Researcher: The target is WbbJ, a putative bacterial O-acetyl transferase of lipopolysaccharide biosynthesis: MILKLAKRYGLCGFIRLVRDVLLTRVFYRNCRIIRFPCYIRNDGSINFGENFTSGVGLRLDAFGRGVIFFSDNVQVNDYVHIASIESVTIGRDTLIASKVFITDHNHGSFKHSDPMSSPNIPPDMRTLESSAVVIGQRVWLGENVTVLPGTIIGNGVVVGANSVVRGSIPENTVIAGVPAKIIKKYNHETKLWEKA

The starting binder is an antibody Fv: VH: QVQLVQSGAEVKKPGSSVKVSCKASGYTFTDYQIEWVRQAPGQGLEWMGIINPDDGFTDYNQRFKGRVTITADESTSTAYMELSSLRSEDTAVYYCARTELGSPFYLDLWGQGTLVTVSS VL: DIVMTQTPLSLSVTPGQPASISCRSSQSLLIGNGNGFLHWYLQKPGQSPQLLIYEASKRASGVPDRFSGSGSGTDFTLKISRVEAEDVGVYYCMQSLGRHATFGQGTKLEIK

A model of the two together, with the target as the first chain:
Amino acid sequence: MILKLAKRYGLCGFIRLVRDVLLTRVFYRNCRIIRFPCYIRNDGSINFGENFTSGVGLRLDAFGRGVIFFSDNVQVNDYVHIASIESVTIGRDTLIASKVFITDHNHGSFKHSDPMSSPNIPPDMRTLESSAVVIGQRVWLGENVTVLPGTIIGNGVVVGANSVVRGSIPENTVIAGVPAKIIKKYNHETKLWEKA
Amino acid sequence: QVQLVQSGAEVKKPGSSVKVSCKASGYTFTDYQIEWVRQAPGQGLEWMGIINPDDGFTDYNQRFKGRVTITADESTSTAYMELSSLRSEDTAVYYCARTELGSPFYLDLWGQGTLVTVSS
Amino acid sequence: DIVMTQTPLSLSVTPGQPASISCRSSQSLLIGNGNGFLHWYLQKPGQSPQLLIYEASKRASGVPDRFSGSGSGTDFTLKISRVEAEDVGVYYCMQSLGRHATFGQGTKLEIK
């Protein structure tokens, strides 16, 4: 086993793996492995589920009263960023590819009647607006996907790489684009992915 | 002794502003967020907002429509809450309280309260 | 906002007798496996509120073991096994899950 791991990762990579496993067991007991470095700013509440796995460069920002919740067996790849001032929840068995960004808030509102959102006001002085993000079970977020405030992704959704997701996405669909649109739906009677 | 000590009672006219101070002692100021809660006479508790004194992040109850500004001075271990455009219904006791970073947001220590009276 | 509803709003108890206060939230406070977003405070006459029970069932430092909390999801209960004279005051539940914390209306406990 040790020789296999050393061949796969090299000597330096094996040492990093051992470090990451030990640090995970000390500081993140419910997790399988968190690959360091990671950048966690937890003023709020961050809950990892059982067997959580991350790649390098994980960034979690829970500010104010923000909640980030992972259910069991969630896998997150390299350089994923999740930011919350309200809540972001991620269902069990979901896979999040590298460079995915998930946020539940914006600097300001673009609604007609909000004077704090005037373009003449610097963004950092604008009132924060938030809407909870819910990502279902067995979702696959492709590389470099952006999930915007208020997004609800149903179970079994596949999101194509480089997509921007907003709104409510029905279960068992394939979506892609900017903004993402449904391109396939799974038909349980035929057991096939059908063009939407 | 671990405590939060607030500034004294104030009487204000409608349309003016009030700034209440909350000085922390006996603990590491930047290990906790400061939250503000008010209580109108004979009424319950109403959450107003929160600050992380280390980086200055704030969030507010939208009921106050931008009338509340919360600040902190790390060098003096003091948080401030300013309420502008005062109305008679803003007459209340204003409390600061702390919550430990990364906790589920229970308020384990409260200031003594500051009565703000807005008389028309 | 999450609405917190306490019952009863007033409670008059003979010393030595038990008391029970209910708190119901308008939506579940359960995230994952935890009940960590419901807390209880006691405001004694003329004082600021003080933490009594945190995370639904954990007693704050210095709180006697006659106080206990229970419940999950939307329904939570504070119990006092034997009420004493120093327990007089107003009891508040608070949810801490939402972006804005909210409190119940309060339950005033008095001695008969």

Where do they meet?

Modeller: The heavy chain (HC) covers target loops around Asp43 and Gly64, and HC Glu35 forms a salt bridge with target Arg65. The light chain (LC) reaches target Val67, Phe69, Ile85 and Ser130. Numbering is sequential along each chain. All structures and changes in binding here are predicted, not measured.

Researcher: What happens with HC Q33Y and LC A101S?

Modeller: The modelled interaction gets weaker. HC Tyr33 keeps glutamine's hydrogen bonds to the backbone of target Asp43 and Gly64, and LC Ser101 adds one to target Arg65. However, HC Ile50, Gly102 and Phe105 lose contacts, which may outweigh that gain. The starting design remains the incumbent, the best so far, on which each mutant is built.

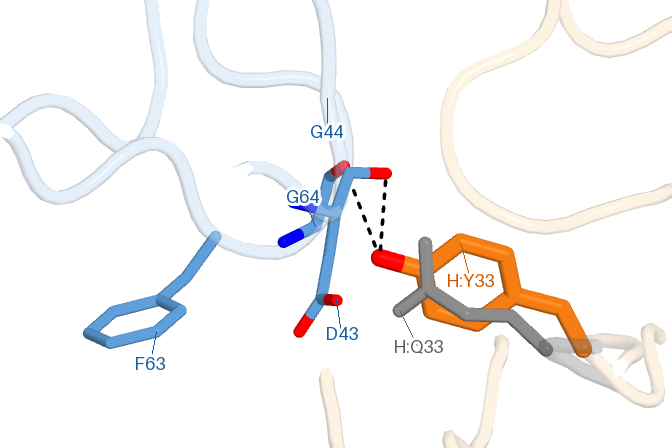
HC Q33Y beside target Asp43 and Gly64, with the old side chain gray, the new one orange and target residues blue. Throughout, dashed lines are the polar contacts of just the one model drawn; the discussion ignores those that don't recur across predictions.

Researcher: And LC I31M with LC S96K?

Modeller: That pair is expected to hurt badly. In the incumbent, LC Ile31 rests against target Phe69, and the backbone of LC Ser96 hydrogen-bonds to target Arg65. Lysine might repel that arginine, but the mutant has no reliable placement to confirm it.

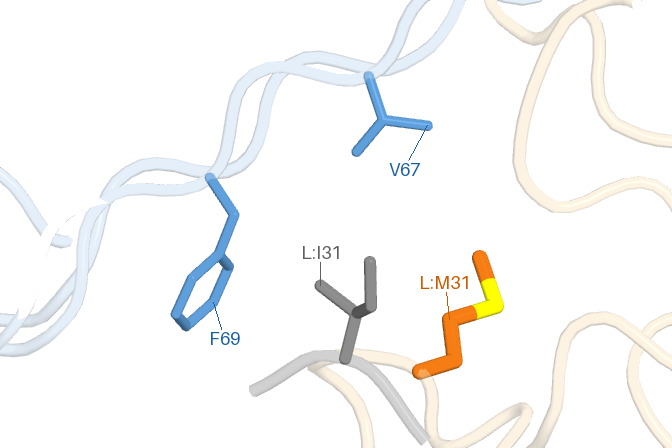
LC I31M, laid onto the earlier design's pose, near target Val67 and Phe69.

Researcher: What about LC F37S with LC R99Y?

Modeller: The modelled interaction gets far weaker, and the binding geometry becomes uncertain. LC Phe37 originally covers target Ser45 and Val67, while LC Arg99 hydrogen-bonds to target Ser130 and the Leu128 backbone. Serine offers much less surface, and tyrosine may not reproduce arginine's bonds; either could be responsible.

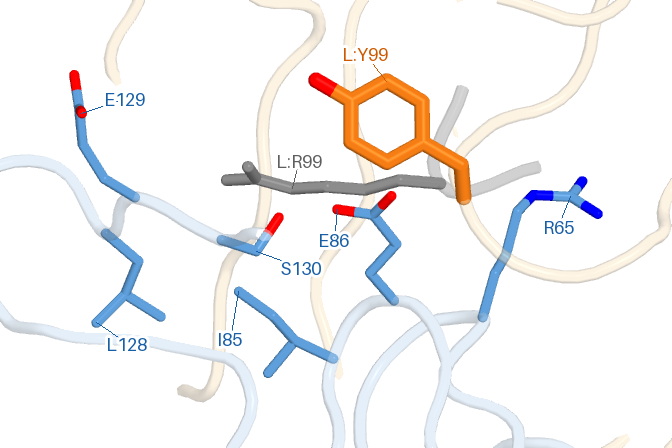
LC R99Y among target Ile85, Glu86, Leu128 and Ser130.

Researcher: What does LC A101G do alone?

Modeller: Predicted binding is essentially unchanged, so the incumbent stays. Alanine and glycine both only graze target Arg65, suggesting that this methyl group in CDR-L3 contributes little.

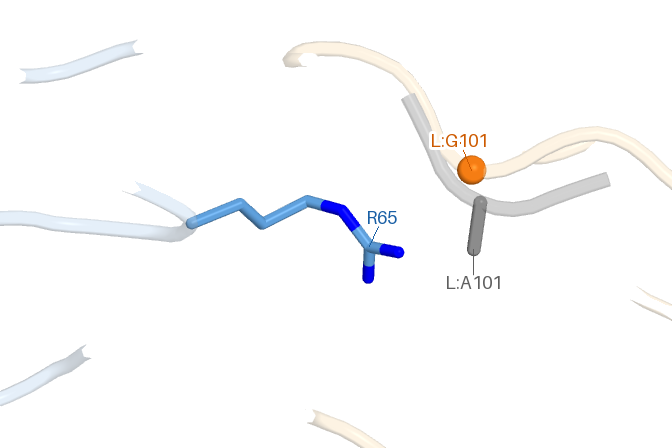
LC A101G next to target Arg65.

Researcher: How do HC I50N and HC L101I fare?

Modeller: They are expected to hurt greatly, and no dependable complex emerges. Beforehand, HC Ile50 lies against target Gly64 and HC Leu101 against target Asp43. Asparagine brings a polar amide to a close-packed spot, while isoleucine moves a branch nearer the CDR-H3 backbone. Their effects cannot be separated.

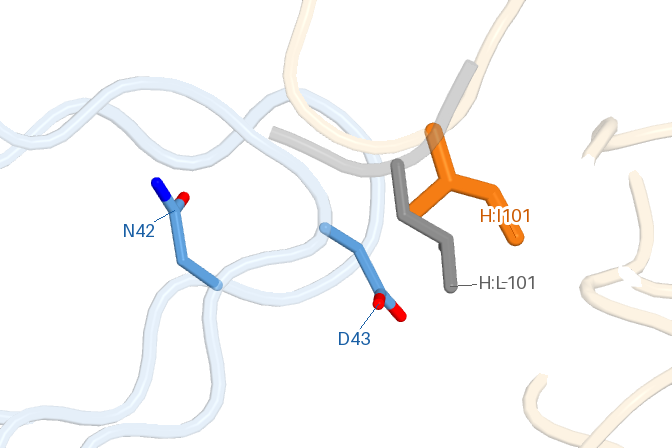
HC L101I beside target Asn42 and Asp43.

Researcher: And HC F57Q with HC G102D?

Modeller: The modelled interaction is much weaker, with no trustworthy arrangement. In the incumbent, HC Phe57 contacts target Phe63, Gly64, Ile85 and Leu128, and HC Gly102 bonds backbone to backbone with target Asn42 and Asp43. Aspartate could crowd that close approach and put like charges together, though the ring is lost at the same time.

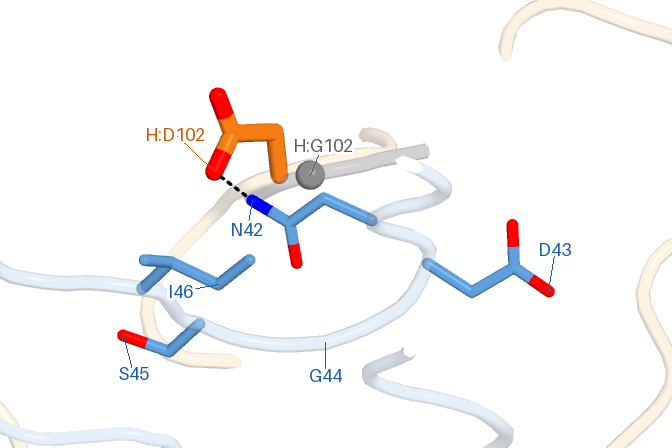
HC G102D along target Asn42, Asp43, Gly44 and Ser45.

Researcher: What comes of LC G32F with LC A101V?

Modeller: The modelled interaction gets stronger, and this mutant becomes the incumbent. In CDR-L1, LC Phe32 settles against target Phe69, which glycine hardly reaches. LC Val101 also makes fuller contact with target Arg65, although that arginine loses its contact with HC Trp47 and its hydrogen bonds to the backbone of LC Ser96 and Gly98. The added nonpolar surface plausibly outweighs those losses, but this pair alone cannot assign the credit.

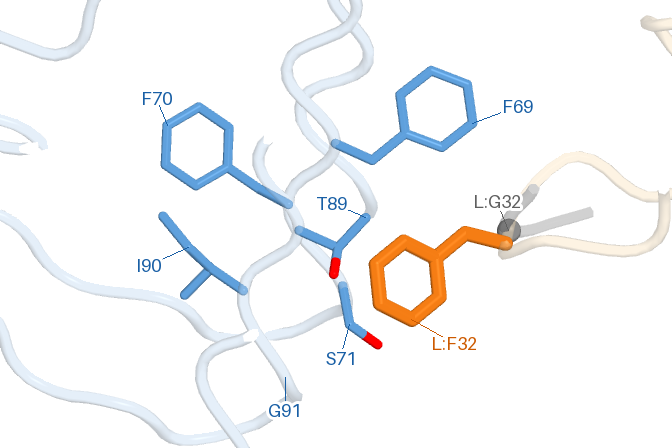
LC G32F with target Phe69, Phe70, Ser71 and Thr89.

Researcher: From there, what about HC D59V and LC S96D?

Modeller: Together they are expected to hurt. HC Val59 meets target Ile85 more closely than aspartate does, but LC Asp96, like serine, only brushes target Arg65 and forms no salt bridge. Meanwhile LC Ile31 leaves target Phe69, LC Arg99 leaves target Ile85, and HC Gln62 loses a hydrogen bond to target Leu128, which may explain the cost.

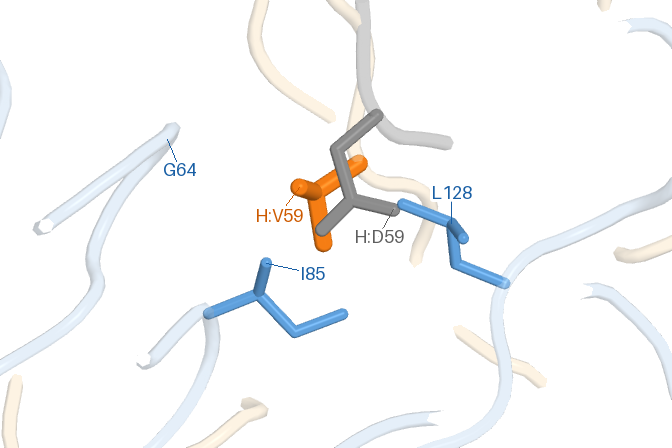
HC D59V near target Gly64, Ile85 and Leu128.

Researcher: And HC S103Y with LC R99F?

Modeller: Predicted binding is far weaker, and the antibody cannot be placed with confidence. In the incumbent, HC Ser103 shares a backbone hydrogen bond with target Gly44, where tyrosine may be too bulky. Phenylalanine cannot supply the side-chain hydrogen bonding that LC Arg99 offers near target Leu128 and Ser130.

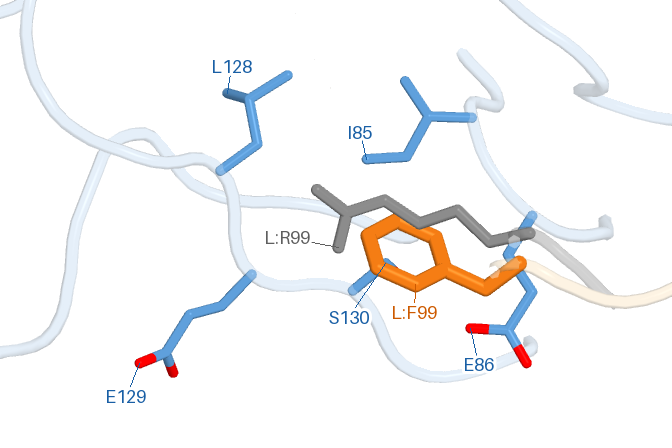
LC R99F among target Ile85, Glu86, Leu128 and Ser130.

Researcher: How about HC Q33R with HC F57Q?

Modeller: This mutant is expected to hurt severely, and its contacts are uncertain. Arginine might seem suited to target Asp43, but HC Gln33 hydrogen-bonds to the backbone of that residue and of Gly64, so reach may matter more than charge. The accompanying loss of the HC Phe57 ring beside target Phe63 prevents a firm attribution.

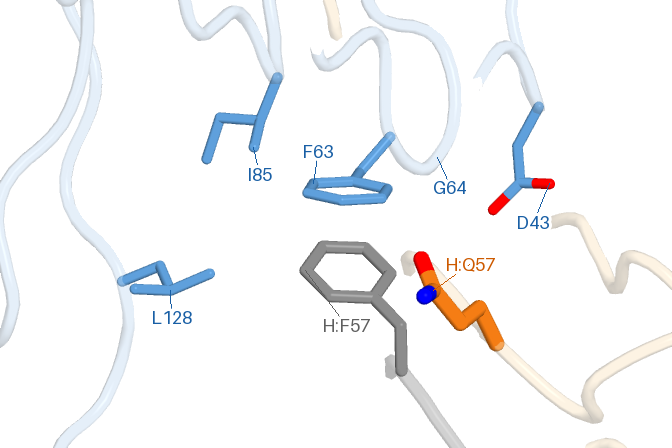
HC F57Q facing target Phe63, Gly64, Ile85 and Leu128.

Researcher: What do HC I50F and HC F105Y give?

Modeller: A much weaker modelled interaction, without a convincing bound structure. HC Ile50 already touches target Gly64, and HC Phe105 touches target Ser45. Both substitutions add bulk at existing contacts, so crowding is a possible cause.

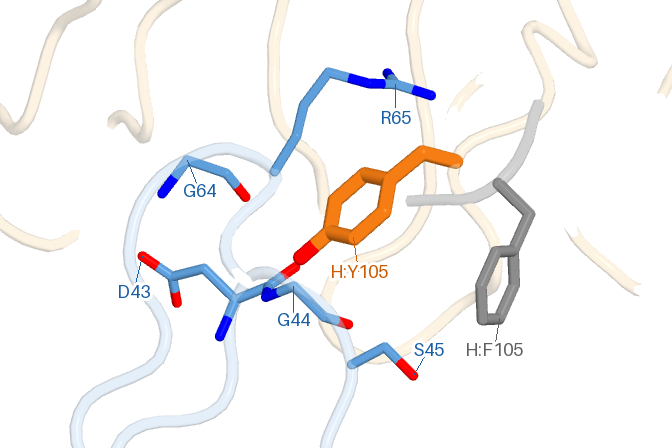
HC F105Y, laid onto the earlier design's pose, near target Gly44, Ser45 and Arg65.

Researcher: And LC G34V by itself?

Modeller: It is expected to help, and it joins the incumbent. Glycine has no lasting target contact here, whereas LC Val34 leans on target Phe69. Covering more of that aromatic ring with a compact hydrophobic side chain apparently outweighs the lost hydrogen bond from HC Gln62 to the target Leu128 backbone.

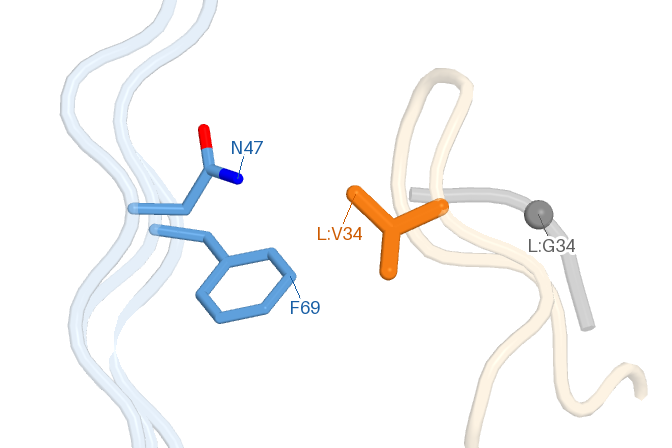
LC G34V beside target Asn47 and Phe69.

Researcher: What about LC I31F with LC G98W?

Modeller: The modelled interaction gets far weaker. LC Phe31 retains isoleucine's contacts with target Phe69 and Thr89, and LC Trp98 reaches target Glu86 and Ser87, whereas glycine only skims Arg65. HC Gln33 also gains contact with target Asp43. Yet LC Val34 and Phe37 both lose target Phe69, suggesting that one or both new rings disturb the fit around it.

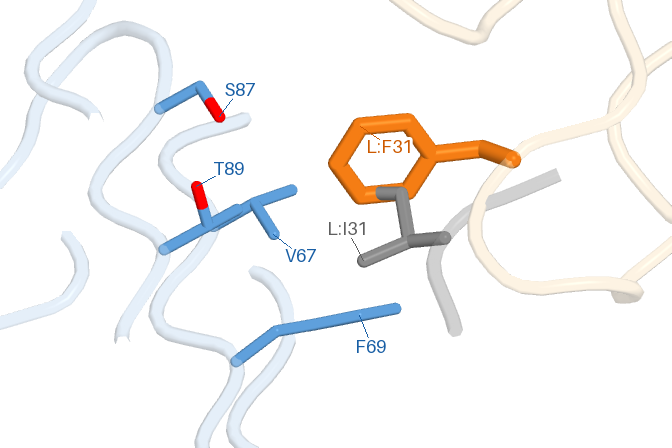
LC I31F near target Val67, Phe69, Ser87 and Thr89.

Researcher: And LC I31L?

Modeller: It makes no appreciable difference to predicted binding and is not kept. Leucine meets target Phe69 and Thr89 just as isoleucine does, so a similarly sized aliphatic side chain seems to serve equally well.

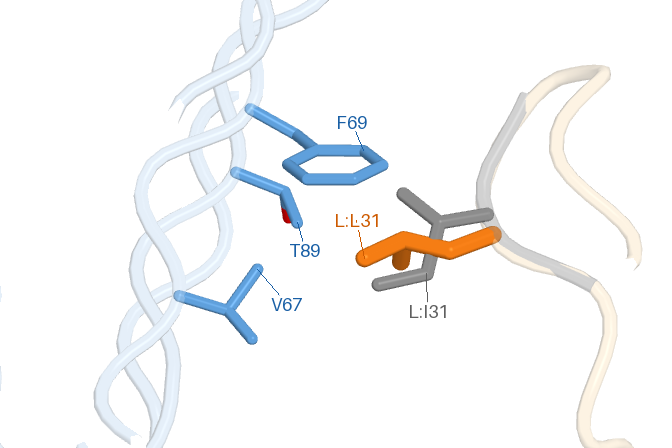
LC I31L near target Val67, Phe69 and Thr89.

Researcher: What does the reversion LC F32G do?

Modeller: It is expected to hurt, so phenylalanine stays. The ring spans target Phe69, Phe70 and Ser71 along with Thr89, Ile90 and Gly91. Glycine retains only a faint contact with target Phe69, and LC Phe37 loses that residue too. This single substitution shows that LC Phe32 contributes in its own right in the predictions.

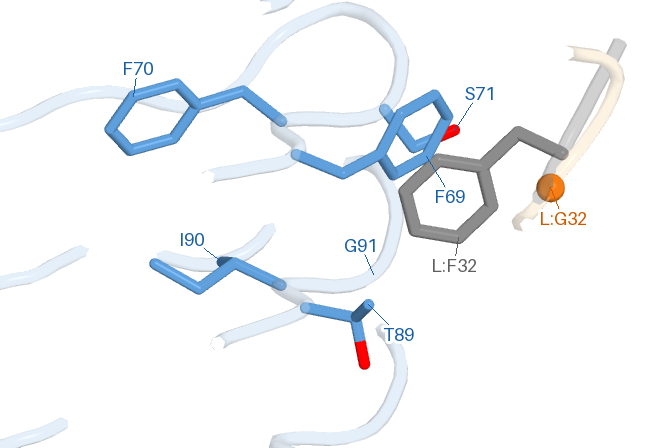
LC F32G against target Phe69 to Ser71 and Thr89 to Gly91.

Researcher: And HC F57G?

Modeller: The modelled interaction holds about level, and the incumbent is unchanged. Glycine gives up the ring's contacts with target Phe63, Gly64, Ile85 and Leu128. Elsewhere, HC Asn52 gains contact with target Asp43 and HC Phe105 loses target Ser45. The contacts do not explain this tolerance, but it cautions against blaming ring loss for the mutants containing HC F57Q.

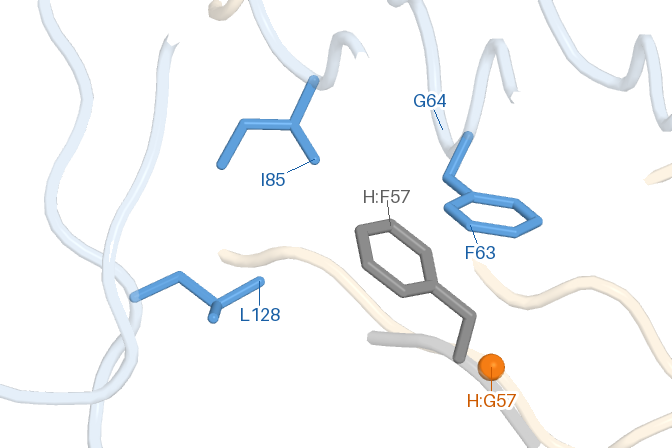
HC F57G facing target Phe63, Gly64, Ile85 and Leu128.

Researcher: How do HC F105H and LC H100S fare?

Modeller: The modelled interaction gets stronger, and both are carried forward. Where phenylalanine only rests on target Ser45, HC His105 hydrogen-bonds to it and also contacts target Gly44 and Arg65. A smaller, polar ring may suit this polar patch. The close approach of like charges between HC Asp55 and target Asp43 also disappears. Neither histidine nor serine at LC position 100 contacts the target consistently, but an indirect contribution remains possible.

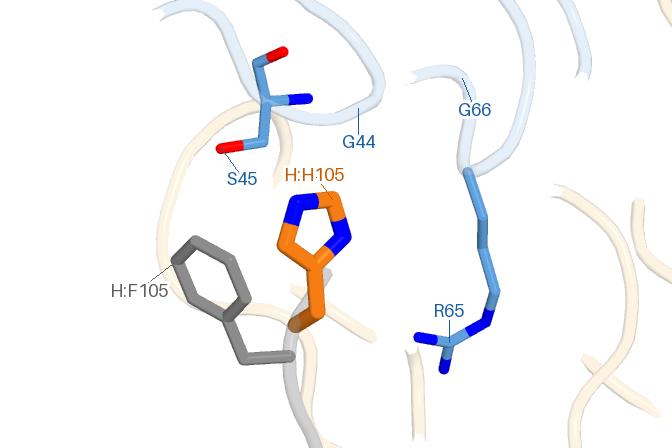
HC F105H beside target Gly44, Ser45 and Arg65.

Researcher: Which design is best overall?

Modeller: The one carrying HC F105H with LC G32F, G34V, H100S and A101V. Its modelled interaction is far stronger than the starting design's, and its interface is confidently predicted: VH: QVQLVQSGAEVKKPGSSVKVSCKASGYTFTDYQIEWVRQAPGQGLEWMGIINPDDGFTDYNQRFKGRVTITADESTSTAYMELSSLRSEDTAVYYCARTELGSPHYLDLWGQGTLVTVSS VL: DIVMTQTPLSLSVTPGQPASISCRSSQSLLIFNVNGFLHWYLQKPGQSPQLLIYEASKRASGVPDRFSGSGSGTDFTLKISRVEAEDVGVYYCMQSLGRSVTFGQGTKLEIK

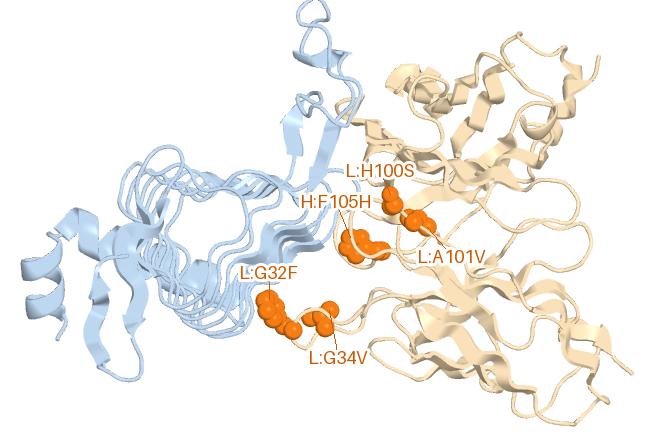
The whole final complex, with the target pale blue, the binder pale orange and side chains that differ from the start as orange spheres.

Researcher: What does this target want from a binder?

Modeller: The predictions most clearly favor hydrophobic cover around target Phe69, with an aromatic ring at LC 32 and a compact valine at LC 34, each supported by a single substitution. Isoleucine or leucine at LC 31 and LC Phe37 complete that cluster. Around target Ser45 and Arg65, they favor polar HC His105 and nonpolar LC Val101, though each arrives with a partner substitution.

The best design also retains the HC Glu35 salt bridge to target Arg65, and hydrogen bonds to the target backbone from HC Gln33, HC Gly102 and LC Arg99. HC Phe57 appears dispensable despite its broad contact. On the less certain evidence of paired substitutions, the predictions favor avoiding aromatics at LC 99, charges at LC 96, replacement of HC Ile50, changes across HC 101 to 103, and extra bulk that displaces neighbors from target Phe69.